The target is the protein TonB from Gammaproteobacteria: MKICLLTLVLLSGGVFATDSENCDSGFPISAARQGIEGFVQLGFDISTEGKPVNIKVIKSEPEGVFDAPAICALSKWQYKPKIVNGVAVTETGVKVQLDWDLE

The starting nanobody, numbered sequentially along its chain, is: QLQLVESGGGLVQPGGSLRLSCEASGFTFSIKSDAWYRQAPGKQRELVAFILSGSIKNYADSVKGRFTISRDNAKNTVYLQMNSLRPEDTAIYYCAKSDGYYYQDYGPYWGKGTPVTVSS

Predicted structure:
């Protein structure tokens, strides 16, 4: 909750829809036990700080099985910001596919 | 002290296969991610594949379905199985390792590279 704090550094994101440090990005235990493998395709933007934002699931197979861990994994990633004429800019329309393979 | 050694490159005909290996030594921290990059002559280095925590994988569109990344934790070694090779796969292949979750800038730990040439 950002309401009572003016310190920008401590509240570097008032809305933590994906609190990456506390989410589980691992292989879902029930899926692993059943031998279920799959993938999630994610769409997102890269902020001027290099953080994935506006994360959407484009496609997943099986539906709903890997969505939450995929969003979690992506939300932990650090990207190099796009630089245009020496200035960091938001990069839009980025896509990635994450695969869950059992070994 | 900290070393990454790639091997398995070489000359191969189109349609052939190669398996690249990257053995790591001297690391005293938990490696969070492993990646393969490649750089063709006159081009920028590009991500080929990465693996997070040993089970979450990503592939460049140009190699999806043909290349497979995997890791053997006991040997501290990451592999890239390259099938159905094409001339455009010709490049020097580098492995990279990180103690974080970095997508475009895996490092600071890089191997010396292993050249791959796909030519008829």

None of these binders was made or tested, so all structures and binding effects are computed predictions.

Trial 1 is F50Y+K57W+N58I in the nanobody's CDR2, and it reduces predicted affinity. In the starting design, F50 rests against TonB W77 and L98, K57 forms salt bridges with TonB D101 and E103, and N58 hydrogen-bonds to the backbone of TonB Q97. The variant has no reliable binding pose, and the blame cannot be divided among its mutations. The start remains the parent sequence, meaning the best design so far.

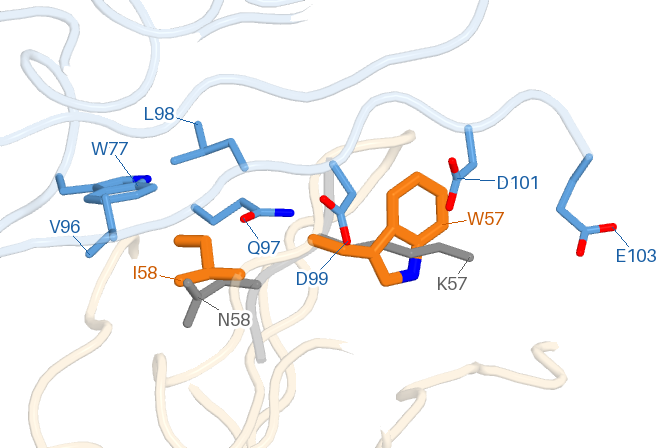
K57W and N58I near TonB W77, Q97, D99, D101 and E103, with old side chains in gray, new ones in orange and target residues in blue. The close-ups each come from a single predicted structure, whose polar contacts are dashed; some don't hold up in repeat predictions, and the text doesn't count them.

In trial 2, I56A is predicted to benefit binding. Alanine touches TonB L98 and W100 just as isoleucine does, and over in CDR3, the nanobody's Q104 gains contact with TonB K80. A methyl group seems sufficient for this hydrophobic spot and may let the nanobody settle more comfortably. I56A is carried forward.

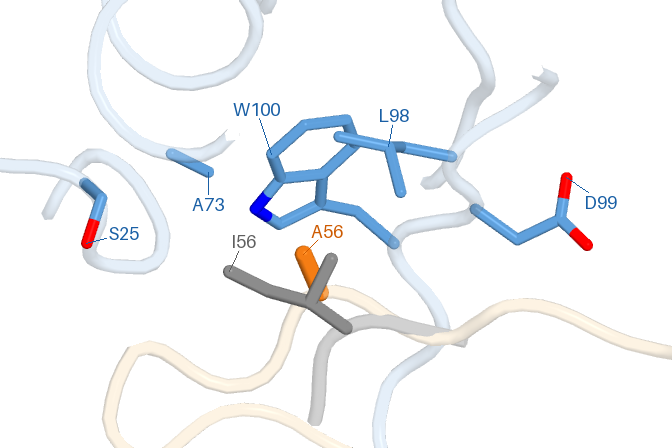
I56A beside TonB L98 and W100.

Trial 3 places A56I+D105G+Y106F in the parent sequence, and the prediction is unfavorable. The restored isoleucine still meets TonB L98 and W100, but positions 105 and 106 stop grazing TonB K80, and the nanobody's Q104 loses both its hydrogen bond and its packing there. Undoing the previous gain probably contributes, though the mutations are not separated here.

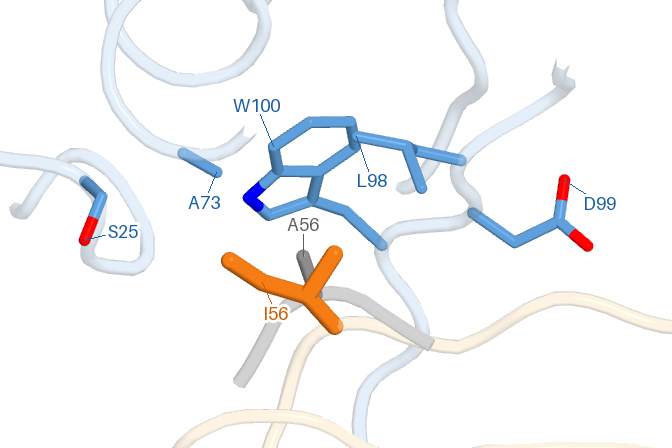
A56I with TonB L98, D99 and W100.

Trial 4 sets K57V against the parent sequence, and the variant is expected to bind far more weakly. The lysine pairs backbone to backbone with TonB D99 and forms a salt bridge with TonB D101. With valine, no dependable pose emerges. A short, uncharged side chain is plausibly a poor match for this acidic stretch.

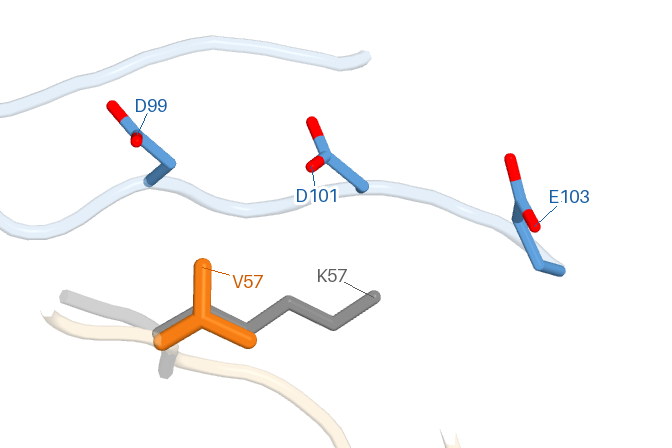
K57V near TonB D99, D101 and E103.

The Y106F mutation, alone in trial 5, is about neutral for predicted affinity. Removing the hydroxyl ends a glancing contact with TonB K80, and the nanobody's Q104 also stops leaning on that lysine. Neither contact appears to matter much, and the parent sequence keeps its tyrosine.

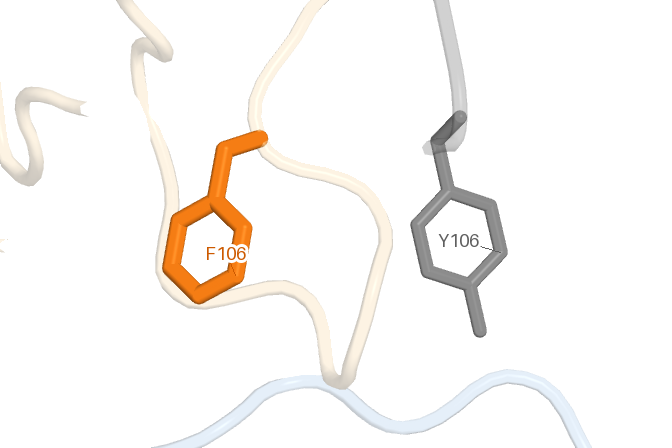
Y106F, with the parent overlaid on the variant's pose and no TonB residue close enough to show.

In trial 6, S55F+N58Y+Y106I is predicted to be very detrimental. In the parent sequence, S55 skims TonB G26, F27, D99 and W100, N58 bonds to the backbone of TonB Q97, and Y106 brushes TonB K80. The variant cannot be placed with confidence. The new aromatic rings may crowd CDR2, but no mutation is isolated.

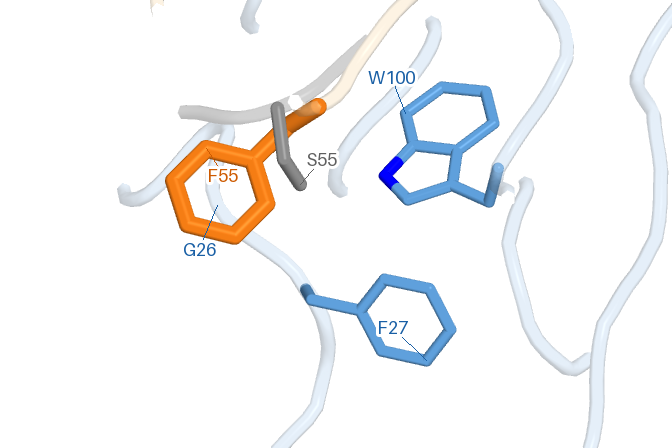
S55F beside TonB G26, F27 and W100.

Trial 7 introduces G54Q, which looks unfavorable in the model. This CDR2 glycine lies lightly against TonB S25, G26, F27 and W100, whereas glutamine finds no lasting partner. The loop may need a backbone shape or a close approach that glycine allows.

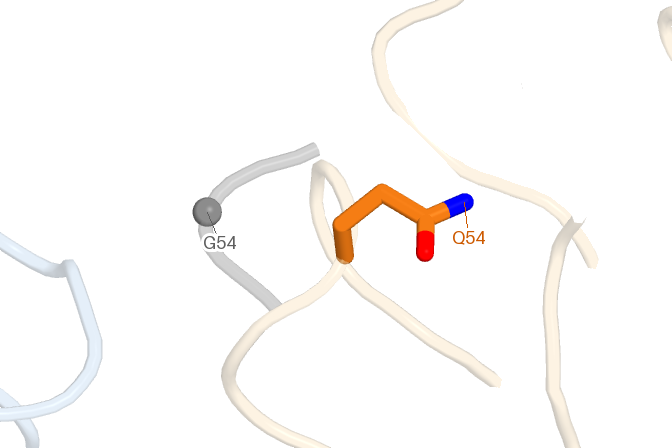
G54Q, with the parent superimposed on the new pose and no TonB residue within drawing range.

Trial 8 compares S55G with the parent sequence, and the variant is predicted to bind tighter. Serine's faint contacts with TonB G26, F27, D99 and W100 shrink to a brush with D99, so contacts at this position do not explain the gain. Extra backbone freedom may help the loop seat itself. S55G joins I56A in the parent sequence.

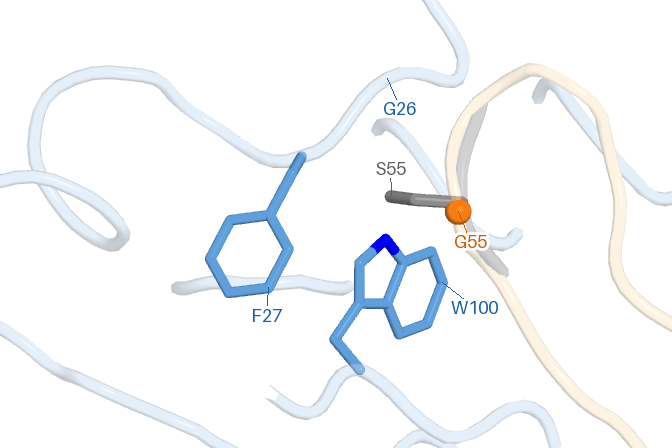
S55G near TonB G26, F27 and W100.

The K57G+Y101F+Y103R combination in trial 9 sharply reduces modelled affinity. It removes the lysine that pairs with TonB D101 and E103 and alters CDR3, where Y101 lies against TonB K76 and W77, Y103 lies against TonB W77 and Y79, and both make backbone hydrogen bonds with TonB Q78. No trustworthy pose remains. Given K57V, losing the lysine could be enough by itself.

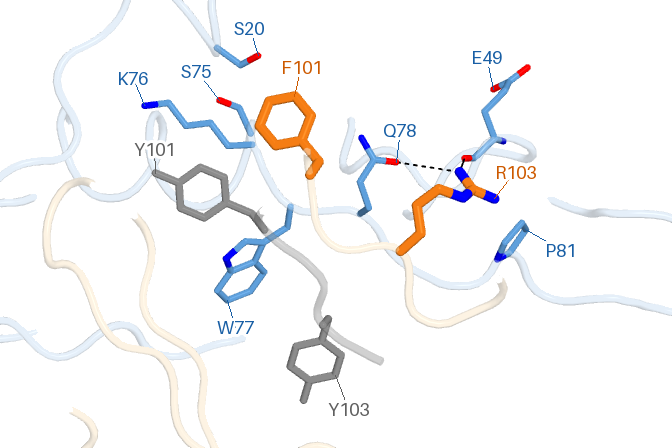
Y101F and Y103R around TonB K76, W77 and Q78.

Applied alone in trial 10, A56I is predicted to be strongly detrimental. Either side chain reaches TonB L98 and W100, but with isoleucine the backbone hydrogen bond that the parent sequence now makes from G54 to TonB F27 disappears. The extra bulk probably displaces the neighboring loop, so a mutation can keep its own contacts and still cost one nearby.

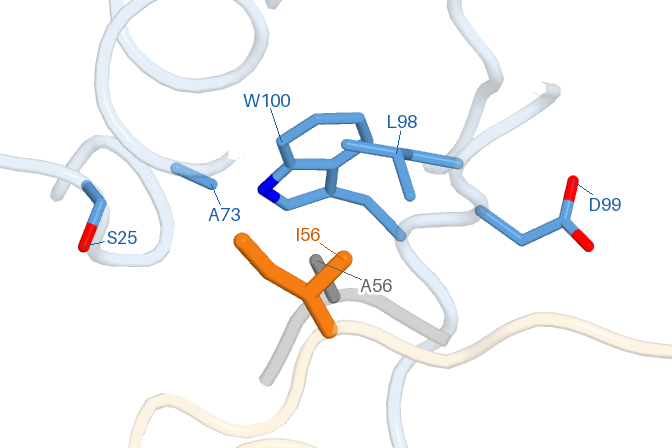
A56I among TonB S25, L98 and W100.

In trial 11, G54T appears unfavorable to predicted binding. Threonine makes contact with TonB S25 but gives up glycine's backbone hydrogen bond to TonB F27. Its branched side chain restricts the backbone, which may prevent the geometry that bond needs.

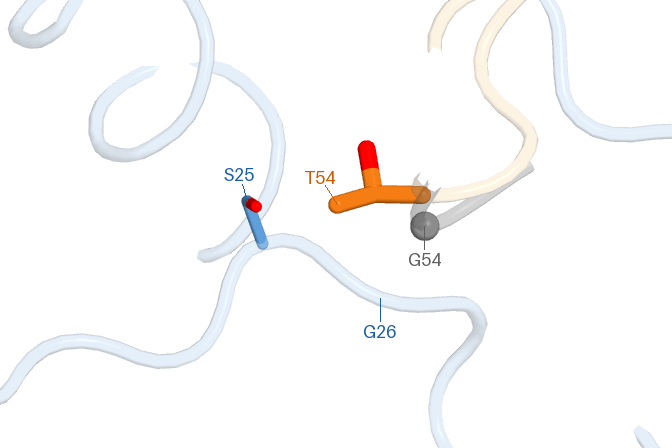
G54T next to TonB S25 and G26.

Trial 12 is Y103H, and the variant is expected to bind more weakly than the parent sequence. Tyrosine sits against TonB W77 and Y79 while its backbone bonds to TonB Q78. Histidine holds no stable contact, and the nanobody's Q104 loses its packing against TonB K80. The smaller, more polar ring seems a poor substitute on this aromatic surface.

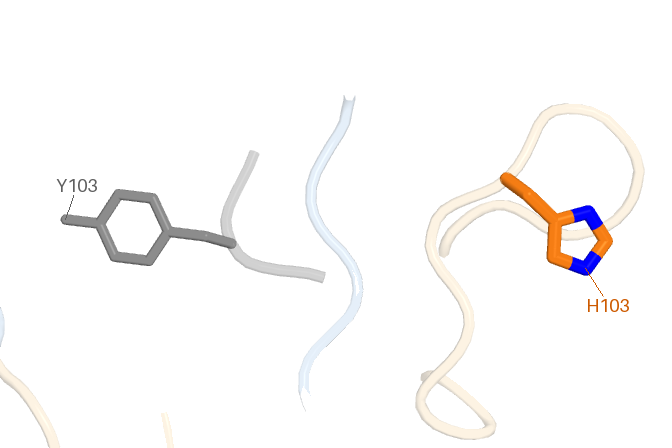
Y103H, with the parent laid over the variant's pose and no TonB residue near enough to draw.

The G54L mutation in trial 13 greatly lowers computed affinity. Leucine touches TonB S25 and G26, but the backbone bond to TonB F27 is lost. The effect reaches CDR3, where Y103 loses its backbone bond to TonB Q78 and Q104 its packing against TonB K80. Glutamine, threonine and leucine all fare worse than glycine, suggesting that this position has little tolerance for a side chain.

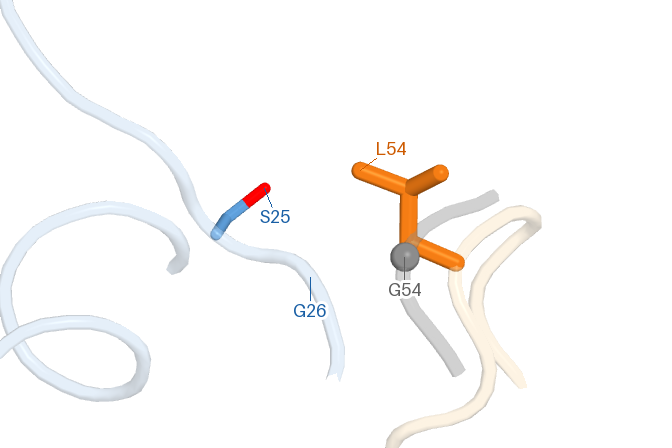
G54L beside TonB S25 and G26.

In trial 14, K57Y is predicted to be highly detrimental. Lysine supplies a backbone bond to TonB D99 and salt bridges to TonB D101 and E103, while the tyrosine variant has no convincing pose. Tyrosine is long and can hydrogen-bond, but that apparently cannot replace a flexible, positively charged side chain.

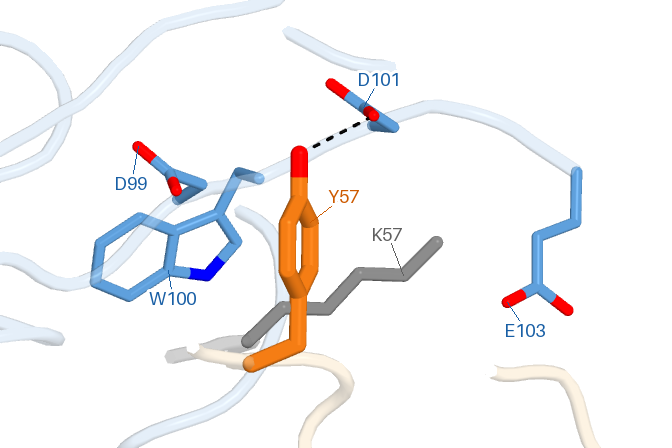
K57Y with TonB D99, W100, D101 and E103.

Trial 15 places F50L+L52M+Y101N in the parent sequence, and the prediction is favorable. L50 keeps contact with TonB W77 but lets go of TonB L98, and position 52 moves from TonB W77 to A73. N101 gives up TonB K76 while retaining TonB W77 and the backbone bond to TonB Q78, which needs no aromatic ring. Smaller or more flexible side chains may fit better around the tryptophan, though no single mutation can be credited. All three are carried forward.

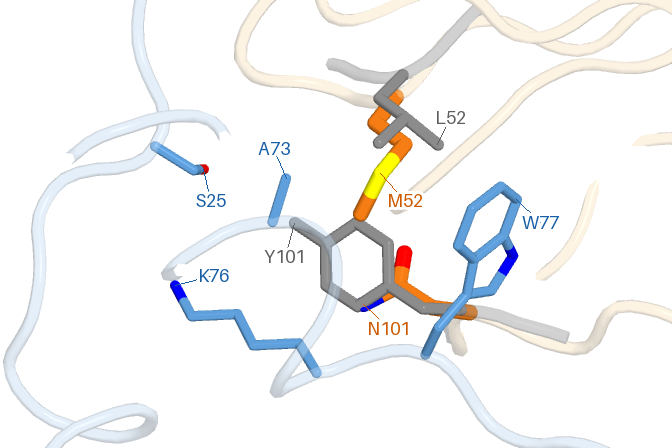
Y101N and L52M near TonB A73, K76 and W77.

Trial 16 sets K57F+N58Y+Q104V against this new parent sequence, and the variant is predicted to bind far more weakly. Beforehand, K57 pairs with TonB D101 and E103, N58 touches TonB W77 and bonds to the backbone of TonB Q97, and Q104 bonds to the backbone of TonB K80. Afterward, the pose is too uncertain to read. Replacing these polar groups with greasier ones is a likely cause, and the loss of lysine alone might suffice.

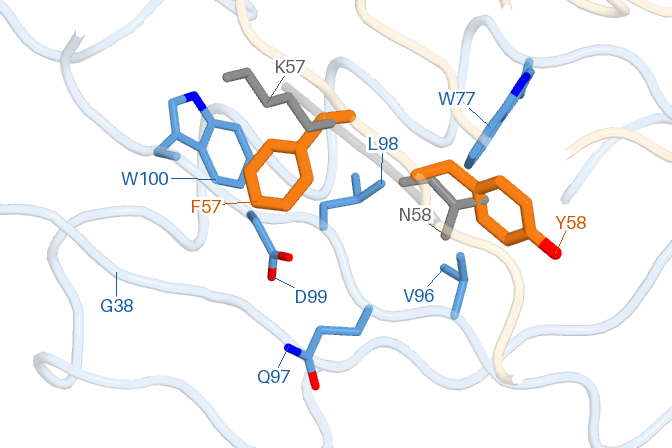
K57F and N58Y, with the variant overlaid on the parent's pose, near TonB W77, Q97, L98 and D99.

The Y103E mutation in trial 17 substantially reduces predicted affinity. Tyrosine's contacts with TonB W77 and Y79 and its backbone bond to TonB Q78 give way to a faint touch on Q78, and the nanobody's Q104 no longer rests against TonB K80. Together with Y103H, this suggests that the site needs a large, mostly nonpolar ring.

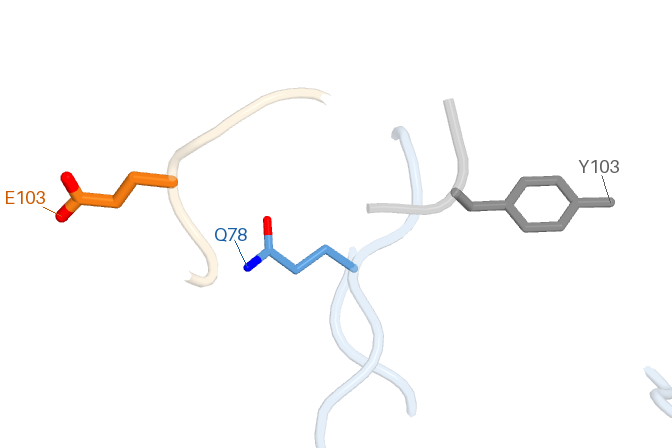
Y103E near TonB Q78, with the parent superimposed on the new pose.

In trial 18, K57R is predicted to be very detrimental. Arginine keeps the backbone bond to TonB D99 and the salt bridge to TonB E103, but trades lysine's packing and salt bridge at TonB D101 for a hydrogen bond to that residue's backbone. The nanobody's M52 also loses TonB A73. Positive charge alone seems insufficient, perhaps because arginine's broad, flat tip fits differently from lysine's compact amine.

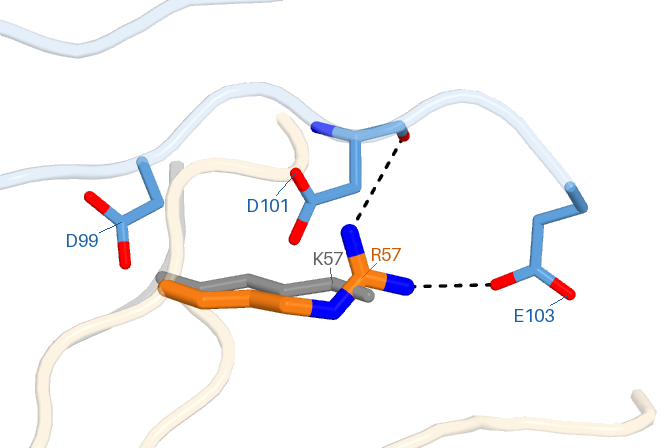
K57R beside TonB D99, D101 and E103.

The best design overall comes from trial 15 and carries F50L+L52M+S55G+I56A+Y101N. It is predicted to bind far better than the start, with moderate confidence in the modelled interface.

Its sequence is: QLQLVESGGGLVQPGGSLRLSCEASGFTFSIKSDAWYRQAPGKQRELVALIMSGGAKNYADSVKGRFTISRDNAKNTVYLQMNSLRPEDTAIYYCAKSDGNYYQDYGPYWGKGTPVTVSS

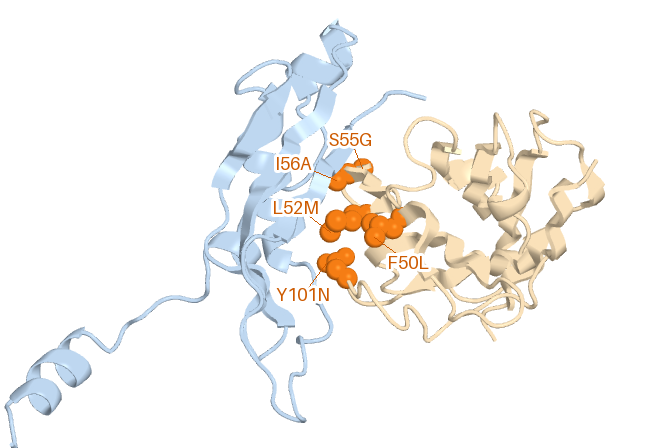
The whole final complex, with TonB in pale blue, the nanobody in pale orange and the side chains that differ from the start as orange spheres.

The predictions favor a binder that holds TonB's Q97 to E103 stretch with CDR2 and its W77 to K80 stretch with CDR3, using backbone hydrogen bonds in both. In CDR2, that means lysine at 57 facing TonB D101 and E103, preceded by a compact run of G54, G55 and A56 that lets the loop reach TonB F27 and W100. In CDR3, it means tyrosine at 103 against TonB W77 and Y79. The nanobody's N58 and Q104 add hydrogen bonds to the target backbone, though neither is varied alone. Its L50, M52 and N101 are favored as a set around TonB A73 and W77, while position 106 accepts tyrosine or phenylalanine.

The changes to avoid, on these predictions, are adding a side chain at nanobody position 54, branched bulk at 56, a smaller polar or acidic residue at 103, and replacing K57, even with arginine.